# Reading mutations in a minibinder against acylphosphatase

The starting design is a 93-residue minibinder modeled against acylphosphatase from Parachlamydiales. It meets the target mainly through its first and fourth helices and the loop that follows helix 1.

Target sequence: MEHSSQDVYEMHAIVKGEVQGVGFRALTRYQAQGLGLRGTVRNLSDGTVEIYAQGSKQRLEELIQKLKEEALPGQIEEASIEYFPIEQCHDDFRILH

Starting binder sequence: MFLTPKERRLKEALERFIGALDQIIADETVSEEKRENVRRLARSVKAAAKKKTPQEVARLMEKKHRAEKKPSELVAQLLKLFREAIEAEERRN

On binder helix 1, R16, F17 and A20 gather around target Y30, Q23 hydrogen-bonds to target R29, and I24 rests against target G23 and A26. In the loop, binder D27 forms a salt bridge with target R25. Helix 4 covers target L27, E70 and L72.

All structures here are models, and every change in binding is a computed estimate that no experiment has checked. Each design is made from, and compared with, the best one so far, called the incumbent. Mutations always refer to the binder.

## F17->Q

What happens when an aromatic ring on helix 1 gives way to a polar amide?

Result: Computed binding goes down with F17->Q. Phenylalanine lies against target Y30, whereas glutamine only grazes it. Binder R16 gains a contact with target G34, apparently too little to make up for the ring. The starting design remains the incumbent.

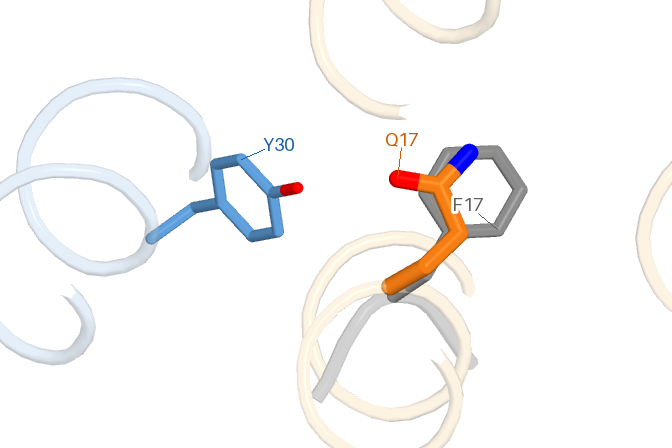
F17->Q beside target Y30, with the old side chain in gray, the new one in orange and the target in blue. Only one of the repeated predictions is pictured each time, with dashes for its possible hydrogen bonds; some don't hold up in repeat predictions, and the text doesn't count them.

## T29->N

Does it matter which small polar residue occupies this loop position?

Result: T29->N lowers computed binding and is dropped. Threonine and asparagine both make only glancing contact with target G21, R25 and N43, so the contacts do not explain the loss.

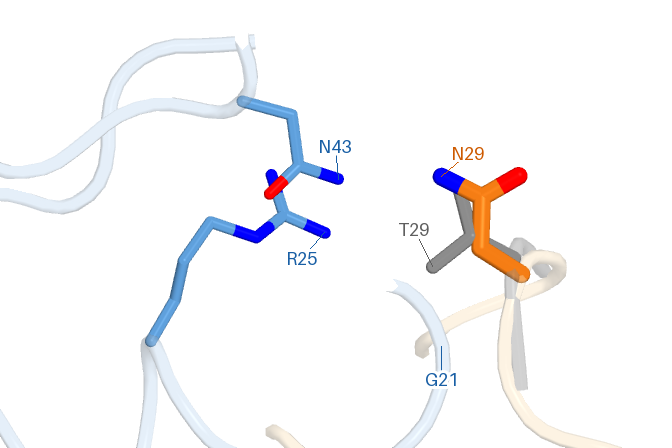
T29->N with target G21, R25 and N43.

## E73->M

On helix 4, binder E73 lies against target L72. How does a nonpolar methionine fare there?

Result: Computed binding is essentially unchanged by E73->M, and the incumbent stays. Methionine seems a natural partner for leucine, but in the model it hardly reaches target L72.

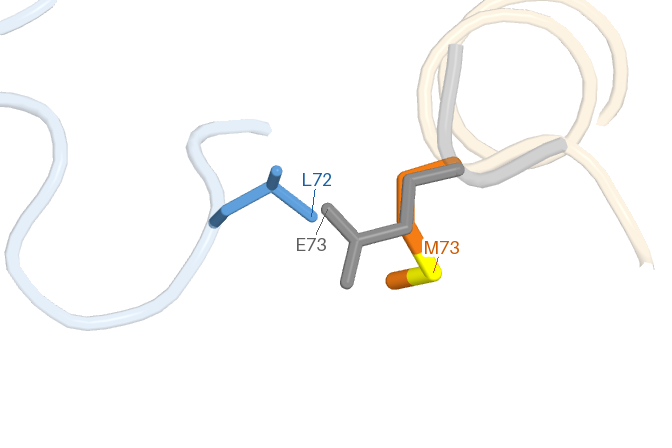
E73->M next to target L72.

## E84->D

Binder E84, on helix 4, sits close to target E70, another negative charge. What does shortening it do?

Result: E84->D leaves computed binding about level and is not kept. Aspartate still places a negative charge near target E70, so any repulsion probably persists. Binder K80 also loses its salt bridge to that glutamate.

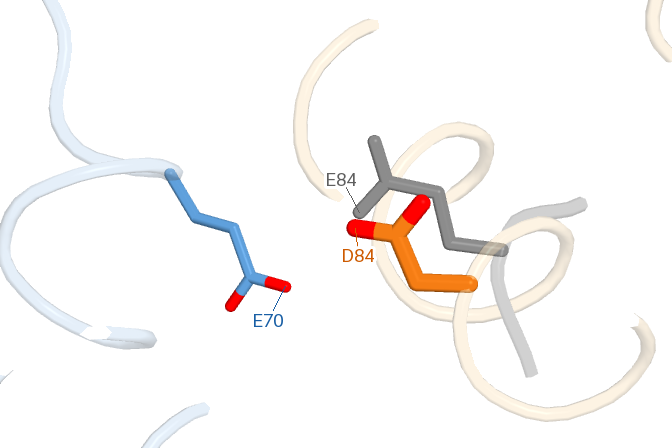
E84->D near target E70.

## V30->A + Q77->F

What comes of pairing a smaller loop residue with an aromatic ring on helix 4?

Result: Computed binding goes down sharply with V30->A + Q77->F. In the incumbent, V30 touches target G21, while Q77 lies against target L27 and L72 and hydrogen-bonds to the backbone of target E70. The mutant cannot be placed reliably on the target, so its contacts are unknown and neither mutation can be blamed alone. Both are discarded.

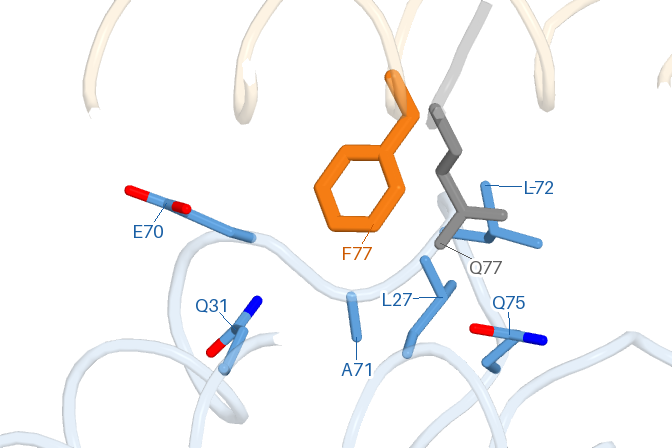
Q77->F among target L27, Q31, E70, A71, L72 and Q75.

## A20->M

Binder A20 faces target Y30 from helix 1. How does the interface respond to a much longer side chain?

Result: A20->M sends computed binding up by a wide margin, and this design becomes the incumbent. Alanine reaches only target Y30, while methionine spans target A26, L27 and Y30, probably filling nonpolar space that was left open.

The neighbors adjust. Binder R16 gains target G34, and binder Q23 trades its hydrogen bond to target R29 for contact with target I95. Binder F17 and Q77 lose their close contacts with target Y30 and L72, respectively.

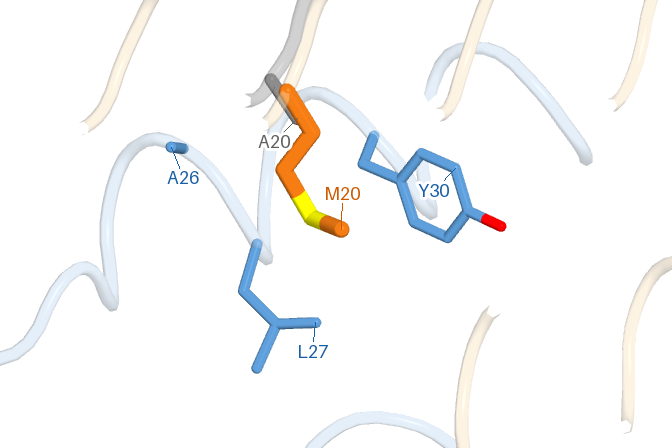
A20->M with target A26, L27 and Y30.

## K34->N

Binder K34 sits on helix 2, at the fringe of the interface. What if it becomes shorter and neutral?

Result: Computed binding falls steeply with K34->N, so lysine stays. It only brushes target G21, and asparagine has no consistent target contact. That difference hardly explains so large a loss, although asparagine's weaker preference for helices could contribute.

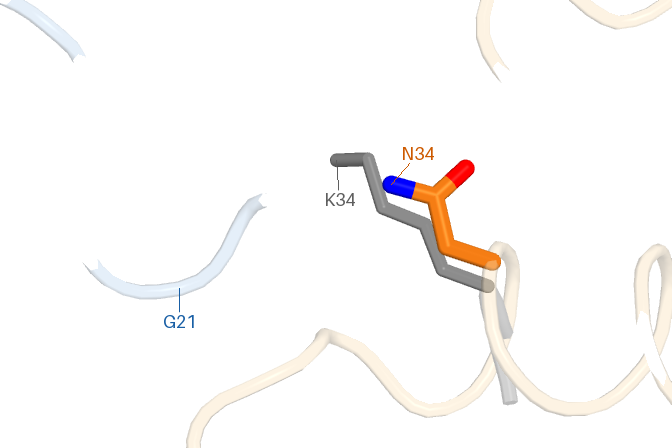
K34->N near target G21.

## L81->K

What follows when a leucine on helix 4, close to an acidic target residue, becomes a positively charged lysine?

Result: L81->K drives computed binding far down and is set aside. Leucine rests against target L27 and E70, while the lysine design has no dependable modeled position on the target. Burying a charge beside target L27 may cost more than attraction to target E70 can repay.

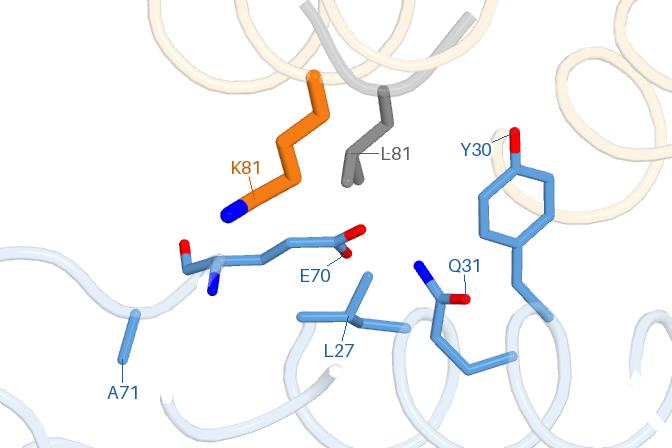
L81->K among target L27, Y30, Q31, E70 and A71.

## E73->K + E84->L

How does helix 4 fare when one glutamate turns positive and another turns nonpolar?

Result: Computed binding goes up with E73->K + E84->L, and both join M20 in the incumbent. Binder L84 lies against target E70, replacing a like-charge encounter. Binder K73 gives up the contact with target L72 and finds no lasting partner. Binder Q77 gains a hydrogen bond to the backbone of target A71, binder L81 also reaches that alanine, and binder V30 loosens from target G21.

Relief of repulsion is a plausible reason, but neither mutation is tested alone, so the credit belongs to the pair.

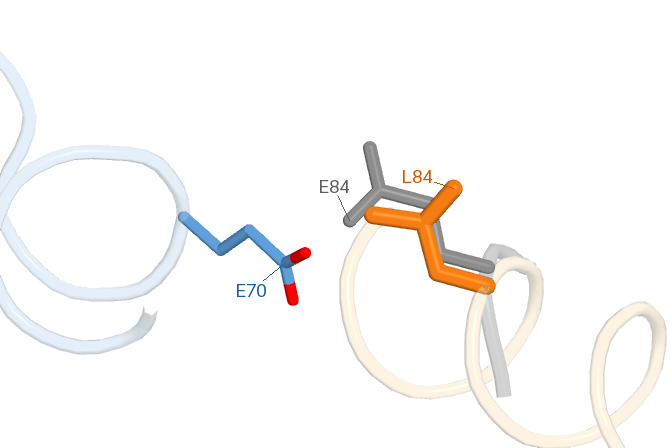
E84->L beside target E70.

## Q23->D

What does a short, negatively charged side chain do in place of this helix 1 glutamine?

Result: Q23->D raises computed binding and is carried forward. Glutamine contacts target I95. Aspartate keeps that contact, adds target A26 and forms a salt bridge with target R29. Pairing a carboxylate with the positive arginine is the likely source of the gain.

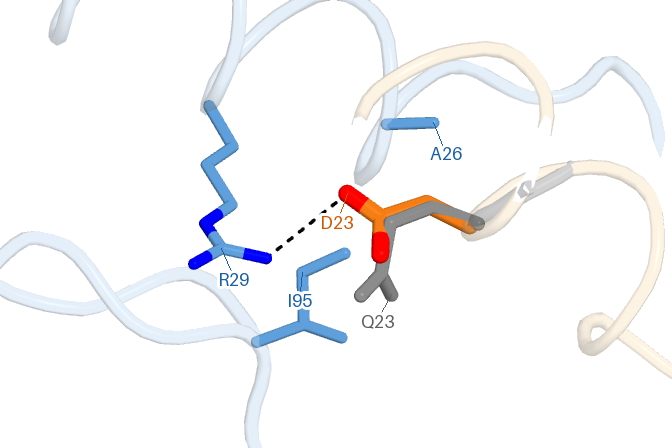
Q23->D with target A26, R29 and I95.

## M20->I + A85->S

What is the effect of a branched side chain on helix 1 together with a new hydroxyl on helix 4?

Result: With M20->I + A85->S, computed binding drops a long way, and neither is kept. Isoleucine retains target Y30 but loses target A26 and L27. Binder position 85 only skims target Y30, as either alanine or serine. Binder R16 loses target Q33 and G34, and new contacts with target G21, G23 and Q75 evidently do not compensate. The contacts cast suspicion on position 20, but this design cannot separate the mutations.

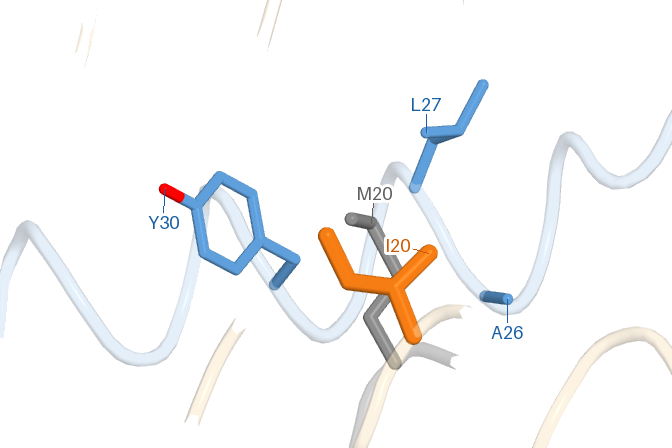
M20->I with target A26, L27 and Y30.

## V30->L

Does a larger nonpolar residue in the binder's loop make a difference?

Result: Computed binding holds about steady with V30->L, so valine stays. Leucine settles against target G21, V22 and G23, which valine merely brushes, and binder F17 regains target Y30. Additional contact does not always translate into stronger predicted binding.

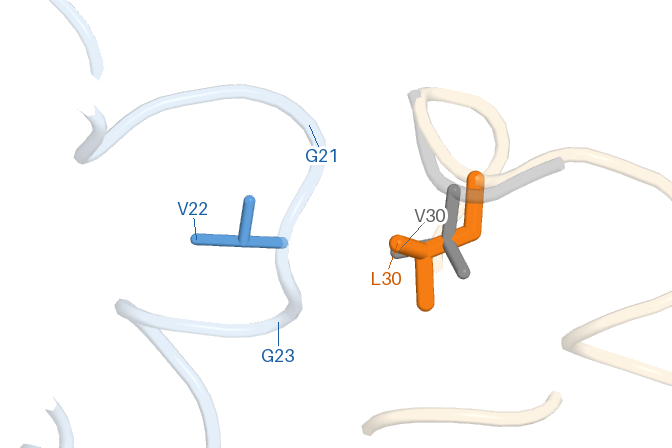
V30->L alongside target G21, V22 and G23.

## M20->I

What does isoleucine do at position 20 when binder A85 is left alone?

Result: M20->I by itself takes computed binding far down, and methionine is retained. Contact with target A26 and L27 again disappears, leaving only target Y30. Binder R16 loses target Q33 and G34, and binder D23 loses target A26. The serine is therefore not needed for a large loss. Isoleucine resembles methionine in size, but it branches near the backbone and probably lacks the reach and flexibility to fit this patch.

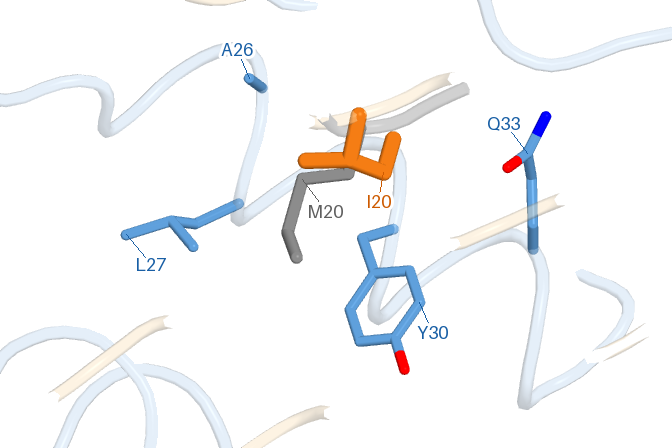
M20->I amid target A26, L27, Y30 and Q33.

## L84->F

How does an aromatic ring compare with leucine at this helix 4 position?

Result: L84->F makes no appreciable difference to computed binding, and the incumbent stands. Phenylalanine touches target E70 more lightly than leucine does, while binder V30 regains target G21. Both side chains are uncharged, which suggests that avoiding a negative charge here may matter more than exact shape.

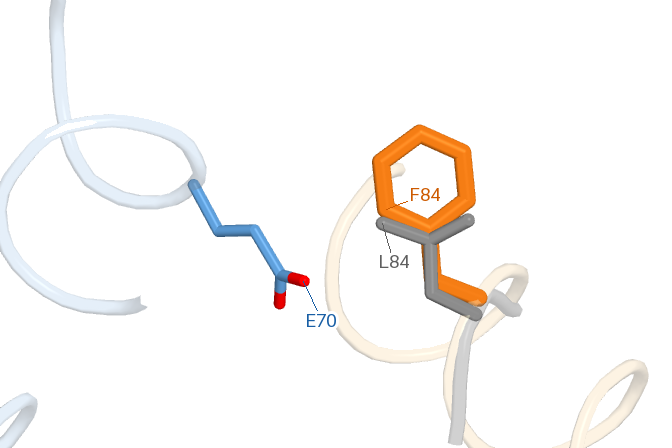
L84->F next to target E70.

## I24->R

What happens when a nonpolar residue on helix 1 becomes a long, charged arginine?

Result: Computed binding goes down heavily with I24->R, which is rejected. Isoleucine sits against target A26, but modeling yields no trustworthy arrangement for the mutant complex. This surface probably offers too little room for arginine and no partner for its charge.

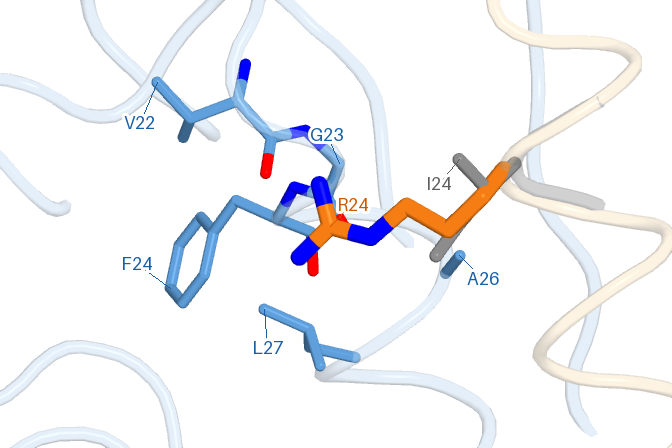
I24->R, laid onto the earlier design's pose, with target V22, G23, F24, A26 and L27.

## Q77->V

Binder Q77, on helix 4, hydrogen-bonds to the target's backbone. What does a small nonpolar residue do instead?

Result: Computed binding stays roughly where it was with Q77->V, and glutamine remains. Valine replaces the hydrogen bond to target A71 with a nonpolar contact, while binder K80 gains a hydrogen bond to the backbone of target E70. These changes may offset one another.

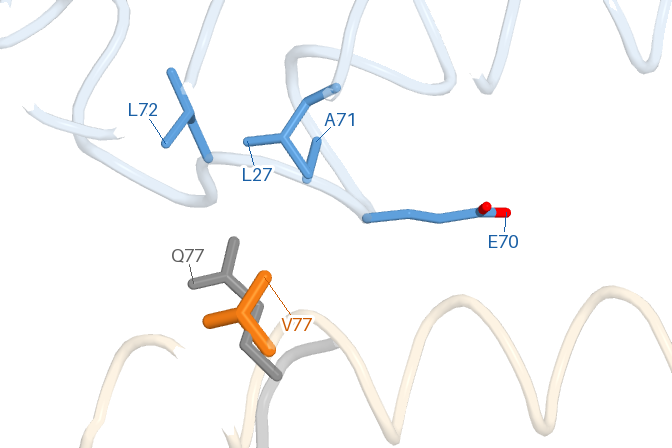
Q77->V among target L27, E70, A71 and L72.

## M20->V + T29->W

What comes of a shorter side chain on helix 1 combined with a bulky ring in the loop?

Result: M20->V + T29->W brings a large fall in computed binding, leaving the incumbent in place. Valine still touches target A26, L27 and Y30. Tryptophan leans on target N43, which threonine only grazed. The contacts do not account for the loss: valine may fill the space less fully, tryptophan may disturb the loop, or both.

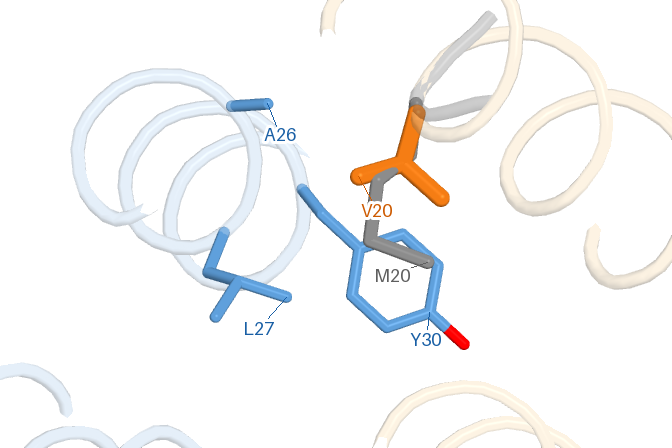
M20->V with target A26, L27 and Y30.

## F82->I

Does exchanging this helix 4 ring for a branched nonpolar side chain matter?

Result: Computed binding is about the same with F82->I, and it is not adopted. Both residues make only faint contact with target Y30, consistent with a minor role at the interface.

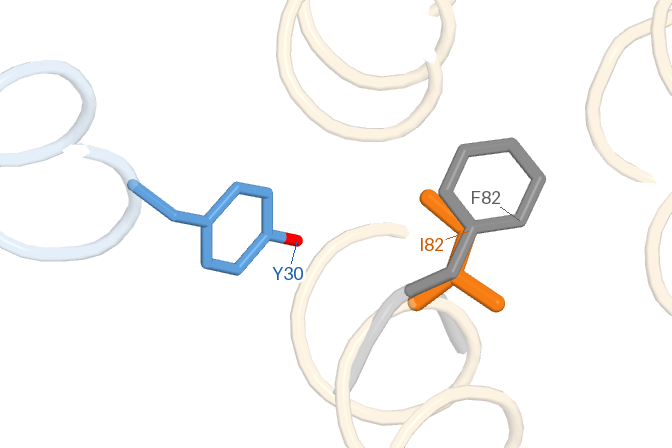
F82->I near target Y30.

## The final design

The best design carries A20->M + Q23->D + E73->K + E84->L. Its computed binding is far above that of the starting design, and its interface is predicted with confidence.

Final binder sequence: MFLTPKERRLKEALERFIGMLDDIIADETVSEEKRENVRRLARSVKAAAKKKTPQEVARLMEKKHRAEKKPSKLVAQLLKLFRLAIEAEERRN

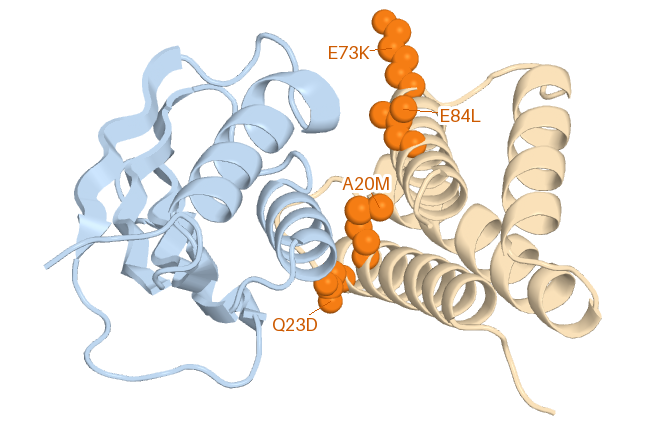
The whole final complex, with the target in pale blue, the binder in pale orange and the side chains that differ from the start as orange spheres.

## What this target wants from a binder

On helix 1, the predictions favor a long, flexible, nonpolar side chain at binder position 20, where methionine spans target A26, L27 and Y30. Alanine and isoleucine both do far less well. Around it, binder R16 lies across target Y30, Q33 and G34, and nonpolar binder I24 meets target A26. Acidic residues suit the target's arginines, with binder D23 pairing with target R29 and binder D27, which is never varied, with target R25.

On helix 4, the models favor nonpolar residues beside target E70 and A71: leucine at binder position 81, and leucine or phenylalanine at 84. The gain with L84 is seen only together with binder K73. Binder position 77 can meet target A71 with either glutamine's hydrogen bond or valine's nonpolar surface.

The predictions argue against positive charges at binder positions 24 and 81, and against assuming that a lightly contacting residue, such as binder T29 or K34, is free to change. Overall, they favor a well-fitted nonpolar center with complementary charges at its edge.